# Side-chain swaps in a nanobody against a STAS domain

An aspartate, lying in a loop just before a helix, stood out in the largely hydrophobic site on the target, a STAS domain-containing protein from Bacillales. The structures and binding effects described here, however plausible, were computed rather than measured.

Target sequence: MDYRATEANGQATLFFVGELDMAVGDRVGELLQQYGGRNQSVTVDFQGVSFVDSSGIGSLFFTTKELLAMGKQVEIVNVREEILDILGVLGFTEALGIAVGKVGETRV

Starting nanobody: QLQLVESGGGLVQAGGSMRLSCAASGTLSIHEMGWHRQAPGKQRELVAKIFLGTIRYDDSVKGRFTISRDNTKNTVYLQMNSLKVEDTAVYYCAAHAPYDFGYSYWGQGTQVTVSS

A model of the two together, with the target as the first chain:
């Protein structure tokens, strides 16, 4: 898993590239805590994410929940349809109460 | 506690086929299910896994093995075709729920022996 980050005005964007699985779940959690801890909001851009498994989703879920408990704003954008369907089956969006946007959608 | 029981292993001649089953004591609908194997003196390795609409195979079995599941029976299968002697191992079924903090549930294993 590779990544790129931008930060400005208390807002961070993390662009992940590759597969979100057990091999990278801890790293993704660390990056979210690092950038979320020093910013007010984090946008997670999924355009480069081609595959997810249960471990990767679990790491993303619990780290996002931790950030929300600290009063941070989190959103996920540019999710491929097949991955968005997986998140939907898991109730991911409802459980966290965050915005999750499909690839090609305008964020609100 | 989720319990997993593998069955279907045994002795098979190289080039043959075998189907493993993994029966679960509970509902598996959101679990990632997988097959792992461990040959004598080697580390346990992933063979195949299935998570909702996605499937992943180890390169060494791709095209020969097929993972599937029947949620109405809480059972996961591994169809193994064109078996090779190097496929000889104890095969373990595993389950992982995404919100379970990395907990994996493992079966006791079933021996597969491929003879030349």

Residues were numbered sequentially along each chain, and every swap was in the binder. Its CDR2 met that aspartate, target Asp53, while CDR3 reached target Phe61, Phe62 and Leu90.

## Lysine 49 to proline, threonine 54 to aspartate, proline 98 to leucine, tyrosine 99 to proline

Lys49 formed a salt bridge with target Asp53, Thr54 touched target Phe51, and Pro98 and Tyr99 together covered target Ser54, Phe61 and Leu90. With these swaps, the nanobody was predicted to bind worse than the start. No reliable pose emerged, though losing the salt bridge may have contributed.

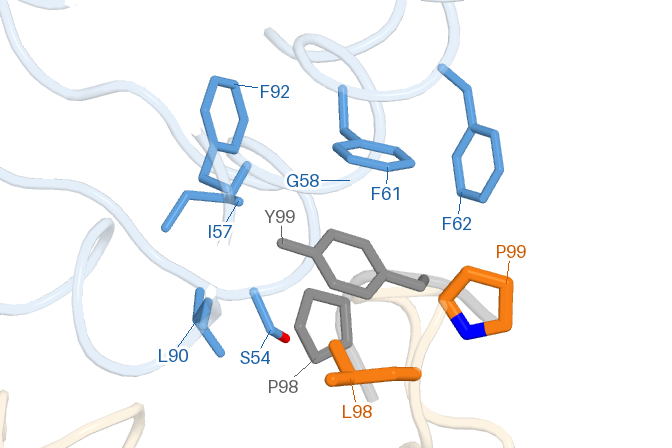
Tyrosine 99 to proline and proline 98 to leucine, overlaid on the earlier pose (old side chains gray, new orange), near target Phe61 and Leu90 (blue). In every panel, a dashed line is a polar contact in that particular model; the text follows the consensus of the predictions, so the two can differ.

## Isoleucine 30 to valine, proline 98 to leucine

Both original residues rested against target Leu90, and Pro98 also met target Ser54. Predicted affinity probably sank below that of the start. The binder's placement was too uncertain to explain why.

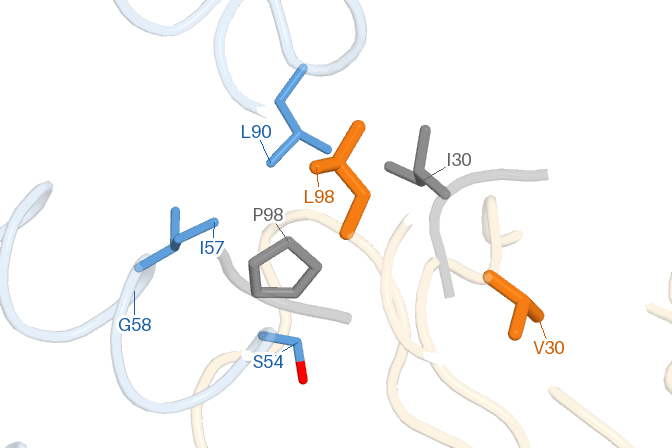
Proline 98 to leucine and isoleucine 30 to valine, overlaid on the earlier pose near target Ser54 and Leu90.

## Isoleucine 30 to methionine, proline 98 to asparagine

The same two neighbours of target Leu90 were replaced. The computed effect was unfavorable for binding, with no dependable pose. Losing proline may have loosened CDR3 without adding useful packing.

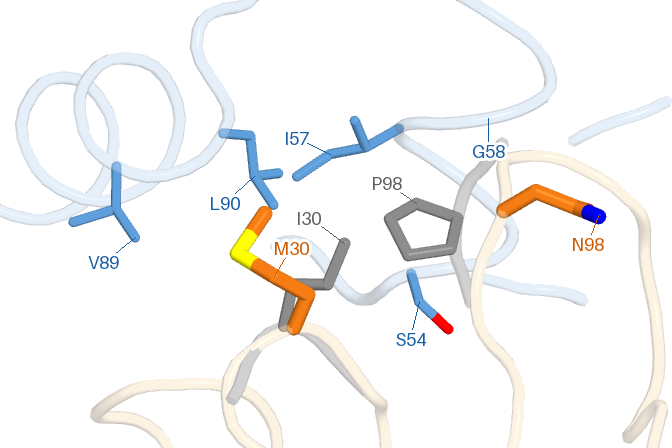
Proline 98 to asparagine and isoleucine 30 to methionine, overlaid on the earlier pose near target Val89 and Leu90.

## Arginine 56 to asparagine, proline 98 to isoleucine, tyrosine 99 to isoleucine

Arg56 paired with target Glu19, while Pro98 and Tyr99 both engaged target Leu90. So altered, the nanobody was expected to bind worse than the start. Its position was unresolved, but neutral asparagine could not have preserved the charge pair.

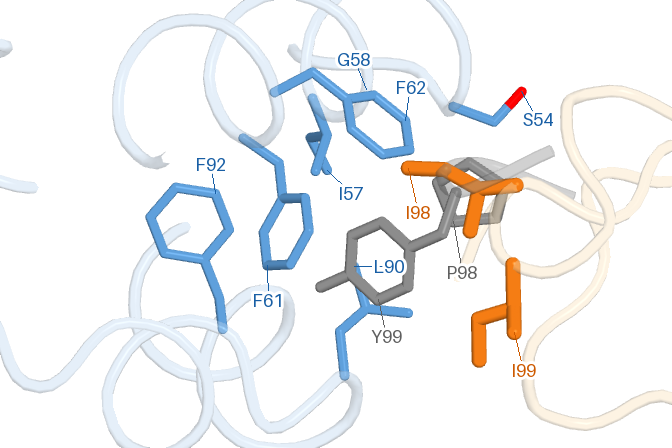
Proline 98 and tyrosine 99 to isoleucine, near target Phe61 and Leu90.

## Threonine 54 to aspartate, arginine 56 to lysine, tyrosine 99 to asparagine

Thr54 and Arg56 leaned on target Phe51, and Tyr99 on target Phe61. Modelled affinity probably fell below the starting level. No convincing pose was found, but small polar groups may have suited those rings poorly.

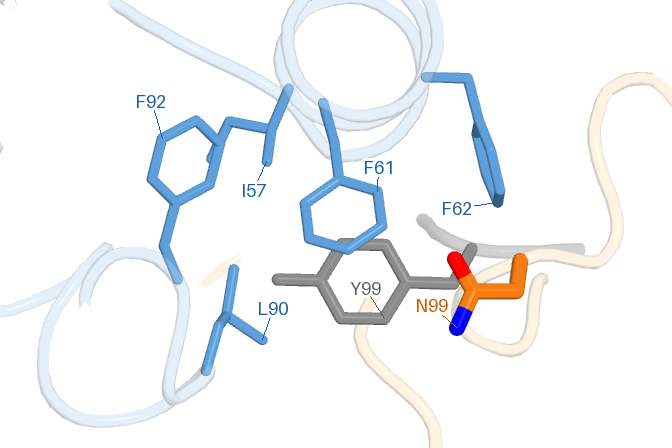
Tyrosine 99 to asparagine, overlaid on the earlier pose near target Phe61 and Phe62.

## Lysine 49 to asparagine, leucine 52 to alanine, tyrosine 99 to histidine, phenylalanine 101 to leucine

These residues' partners included target Asp53, Ile86, Phe61 and Phe62, respectively. The predicted effect on binding was unfavorable, and the pose uncertain. Removing a charge and hydrophobic bulk together plausibly cost several contacts.

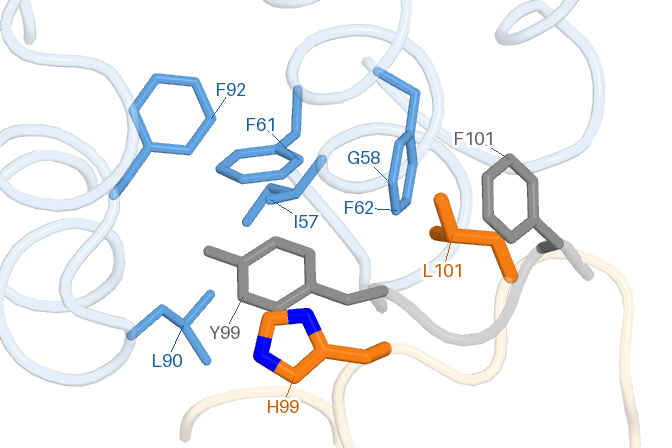
Phenylalanine 101 to leucine and tyrosine 99 to histidine, overlaid on the earlier pose near target Phe61 and Phe62.

## Tyrosine 99 to isoleucine, phenylalanine 101 to tyrosine

Tyr99 hydrogen-bonded to the backbone of target Leu90, and Phe101 lay against target Phe62. With both replaced, the nanobody was predicted to bind worse than the start. No trustworthy contacts were available to explain this.

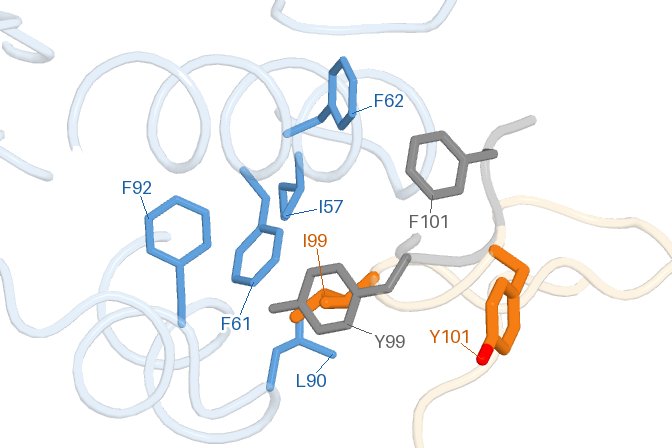
Tyrosine 99 to isoleucine and phenylalanine 101 to tyrosine, near target Phe61 and Phe62.

## Histidine 96 to glutamine, proline 98 to tryptophan

His96 hydrogen-bonded to target Ser54, which Pro98 also touched. Computed affinity probably dropped, and no settled pose offered a reason. The start remained the best design so far.

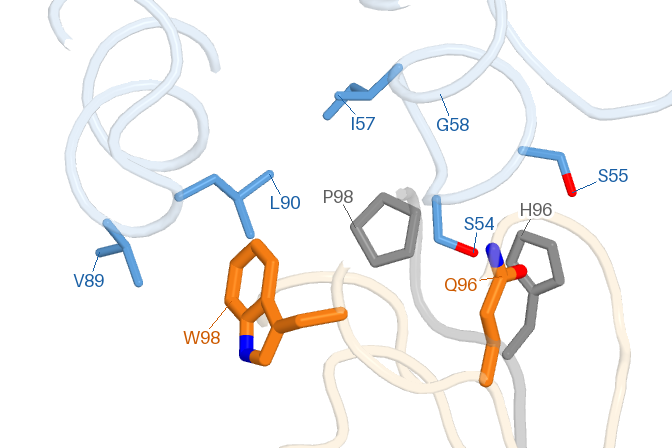
Proline 98 to tryptophan and histidine 96 to glutamine, overlaid on the earlier pose near target Ser54 and Ser55.

## Phenylalanine 51 to leucine, threonine 54 to leucine, histidine 96 to tryptophan

Binder Phe51 touched target Asp53, Ser54, Ile57 and Ile86. Thr54 met target Phe51, and His96 bonded to target Ser54. The predicted effect was favorable for binding, and all three swaps were carried forward.

Leu54 reached target Ile86 as well as target Phe51, while Leu51 kept target Asp53 and Ile86, and Trp96 only grazed target Ser54. Binder His31 gained target Val89 and Leu90, and binder Glu32 added a hydrogen bond to target Ser54. Better hydrophobic packing may have helped, although no swap was isolated.

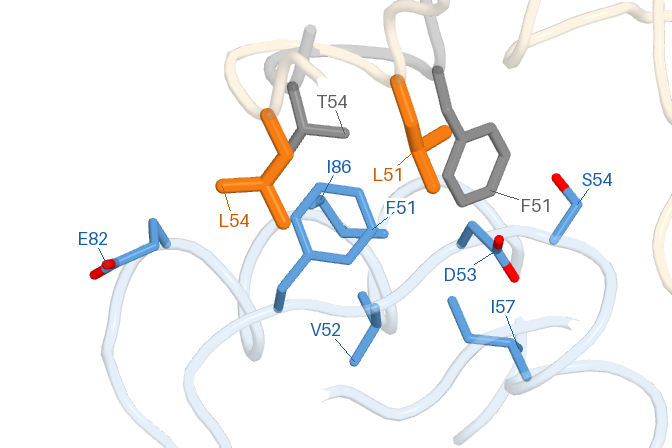
Phenylalanine 51 and threonine 54 to leucine, near target Phe51, Asp53 and Ile86.

## Leucine 54 to glycine, proline 98 to serine, tyrosine 99 to arginine

Leu54 covered target Phe51 and Ile86, Pro98 met target Leu90, and Tyr99 now touched target Phe61, Phe62 and Leu90. With these swaps, the nanobody was expected to bind far worse than the best design so far. It could not be placed reliably, perhaps because both loops lost nonpolar surface.

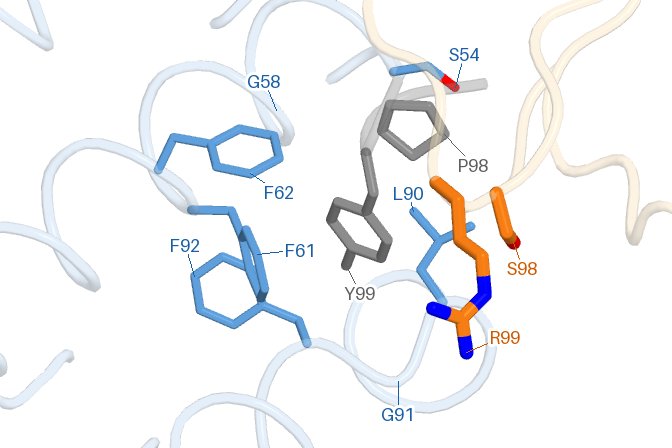
Tyrosine 99 to arginine and proline 98 to serine, overlaid on the earlier pose near target Phe61 and Leu90.

## Isoleucine 30 to threonine, leucine 52 to valine, proline 98 to phenylalanine, tyrosine 103 to tryptophan

Ile30 and Tyr103 had no lasting target contacts, Leu52 touched target Ile86 and Val89, and Pro98 touched target Ser54 and Leu90. Predicted affinity probably rose far above that of the best design so far, and this variant took its place.

Phe98 added target Ile57, Phe61 and Phe92, suggesting that its ring filled a hydrophobic patch beyond proline's reach. Binder Val52 kept its predecessor's partners, Thr30 only brushed the target, and Trp103 made no steady contact. Trp96 also gained target Met22 and a backbone hydrogen bond with target Ser54, so Phe98 could not take sole credit.

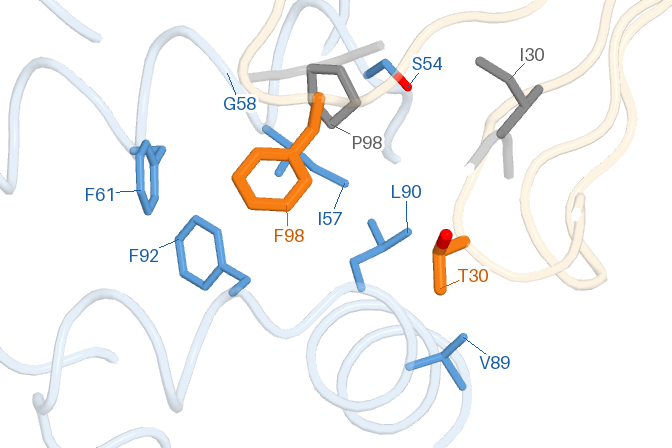
Proline 98 to phenylalanine and isoleucine 30 to threonine, near target Ile57, Phe61, Leu90 and Phe92.

## Leucine 51 to phenylalanine, valine 52 to leucine, arginine 56 to lysine, tryptophan 96 to proline

Binder Leu51 and Val52 shared target Ile86, Arg56 paired with target Glu19, and Trp96 covered target Met22, Ser54 and Ser55. The computed effect was strongly unfavorable for binding, with no credible pose. Proline, lacking both the indole ring and a backbone amide hydrogen, may have disrupted CDR3.

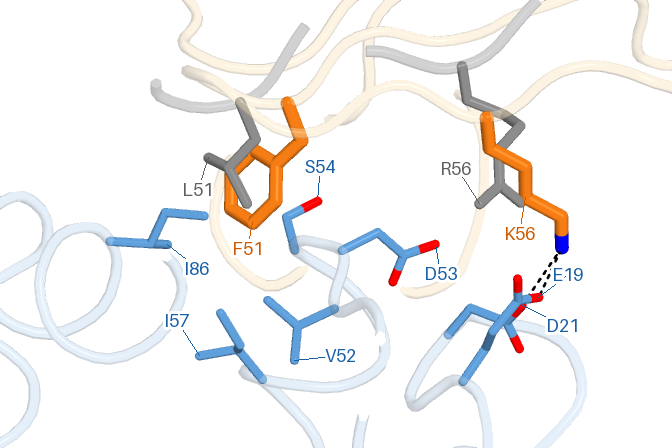
Leucine 51 to phenylalanine and arginine 56 to lysine, near target Glu19 and Asp53.

## Leucine 51 to valine, phenylalanine 98 to tryptophan

Leu51 touched target Val52, Asp53, Ile86 and Leu90, while Phe98 occupied the patch around target Phe92. With this pair swapped, the nanobody was predicted to bind worse than the best design so far. Trp98 added target Ala95 and a hydrogen bond to the backbone of target Leu90, but Val51 retained only target Asp53. The lost packing may have outweighed those gains.

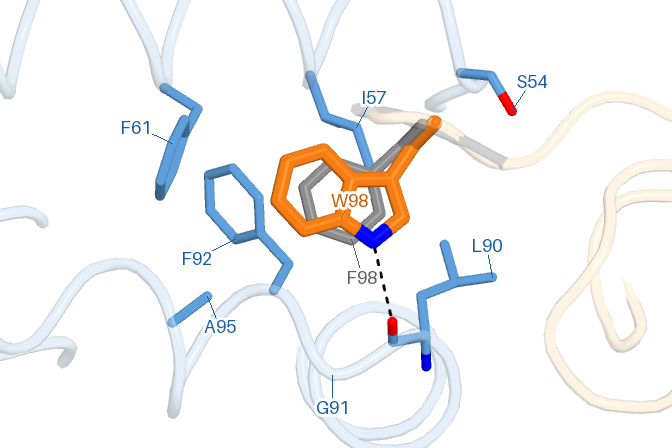
Phenylalanine 98 to tryptophan, near target Leu90, Phe92 and Ala95.

## Leucine 51 to phenylalanine, arginine 56 to lysine, tryptophan 96 to isoleucine

These residues' partners included target Ile86, Glu19 and Met22, respectively. Modelled affinity probably sank far below that of the best design so far. Lys56 kept the salt bridge, but Ile96 lost target Met22 and only skimmed target Ser54 and Ser55. Binder Phe51 exchanged target Val52 for Ser54, and Phe98 left target Ser54 and Phe92. Losing the indole, or crowding at position 51, may have shifted the fit.

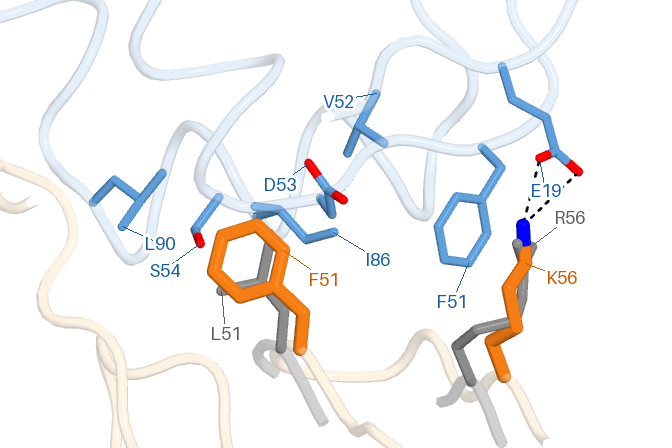
Leucine 51 to phenylalanine and arginine 56 to lysine, near target Glu19, Ser54 and Ile86.

## Arginine 56 to lysine, tyrosine 99 to leucine

Arg56 engaged target Glu19 and Phe51, whereas Tyr99 by now touched only target Phe62. The predicted effect was favorable for binding, and both swaps were kept. Lys56 preserved arginine's contacts, and Leu99 reached both target Phe61 and Phe62. That fit may have offset the loss of Trp96's backbone hydrogen bond and of Phe98's contacts with target Ser54 and Ile57.

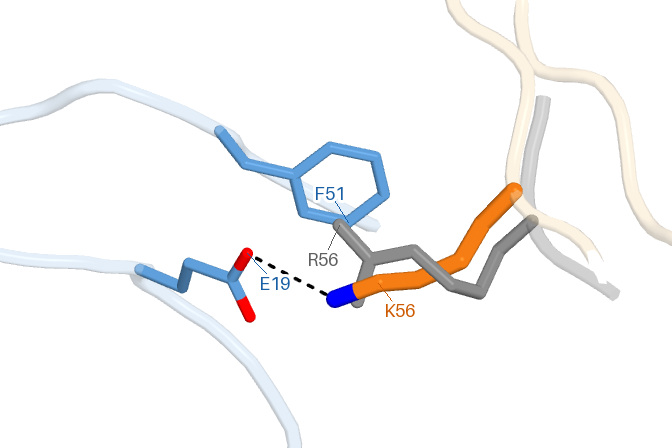
Arginine 56 to lysine, near target Glu19 and Phe51.

## Leucine 54 to isoleucine, leucine 99 to glycine

Leu54 rested on target Phe51, Val52 and Ile86, and Leu99 on target Phe61 and Phe62. With these swaps, the nanobody was expected to bind worse than the best design so far. Ile54 lost target Val52, and Gly99 scarcely reached target Phe62, so thinner packing was the likely cause.

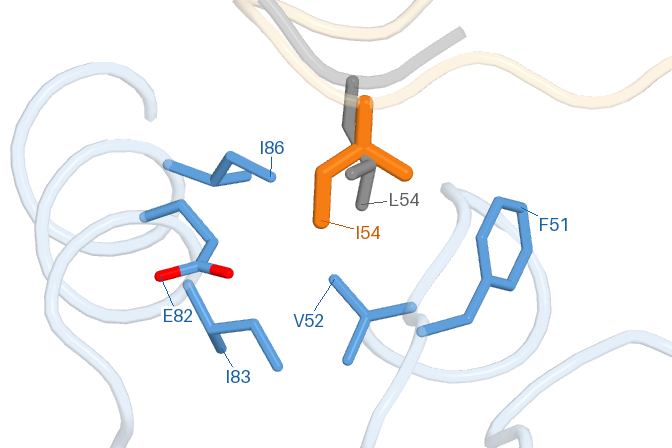
Leucine 54 to isoleucine, near target Phe51, Val52 and Ile86.

## The resulting design and the target's preferences

The best design overall, predicted to bind far better than the start, carried Thr30, Leu51, Val52, Leu54, Lys56, Trp96, Phe98, Leu99 and Trp103. Its interface was modelled with confidence.

Final nanobody: QLQLVESGGGLVQAGGSMRLSCAASGTLSTHEMGWHRQAPGKQRELVAKILVGLIKYDDSVKGRFTISRDNTKNTVYLQMNSLKVEDTAVYYCAAWAFLDFGWSYWGQGTQVTVSS

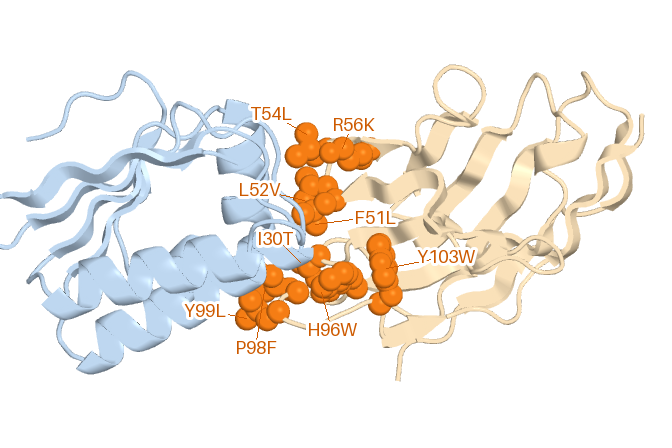
The final complex, with the target pale blue, the binder pale orange and side chains differing from the start as orange spheres.

The predictions favored hydrophobic packing flanked by polar anchors. Binder Lys49 and Lys56 supplied positive charges for target Asp53 and Glu19, and binder Glu32, which was never varied, hydrogen-bonded to target Ser54. Aliphatic side chains at binder positions 51, 52 and 54 suited the surface around target Ile86.

In CDR3, the predictions favored tryptophan at 96 against target Met22, phenylalanine at 98 against target Leu90 and Phe92, and leucine at 99 against target Phe61 and Phe62, supported by binder Phe101. Because swaps always came in groups, these preferences remained inferences. The combinations to avoid were those that removed Lys49 or the charge at 56, replaced Trp96, shortened Leu51 or restored its ring, or put glycine, proline or a strongly polar residue at 99.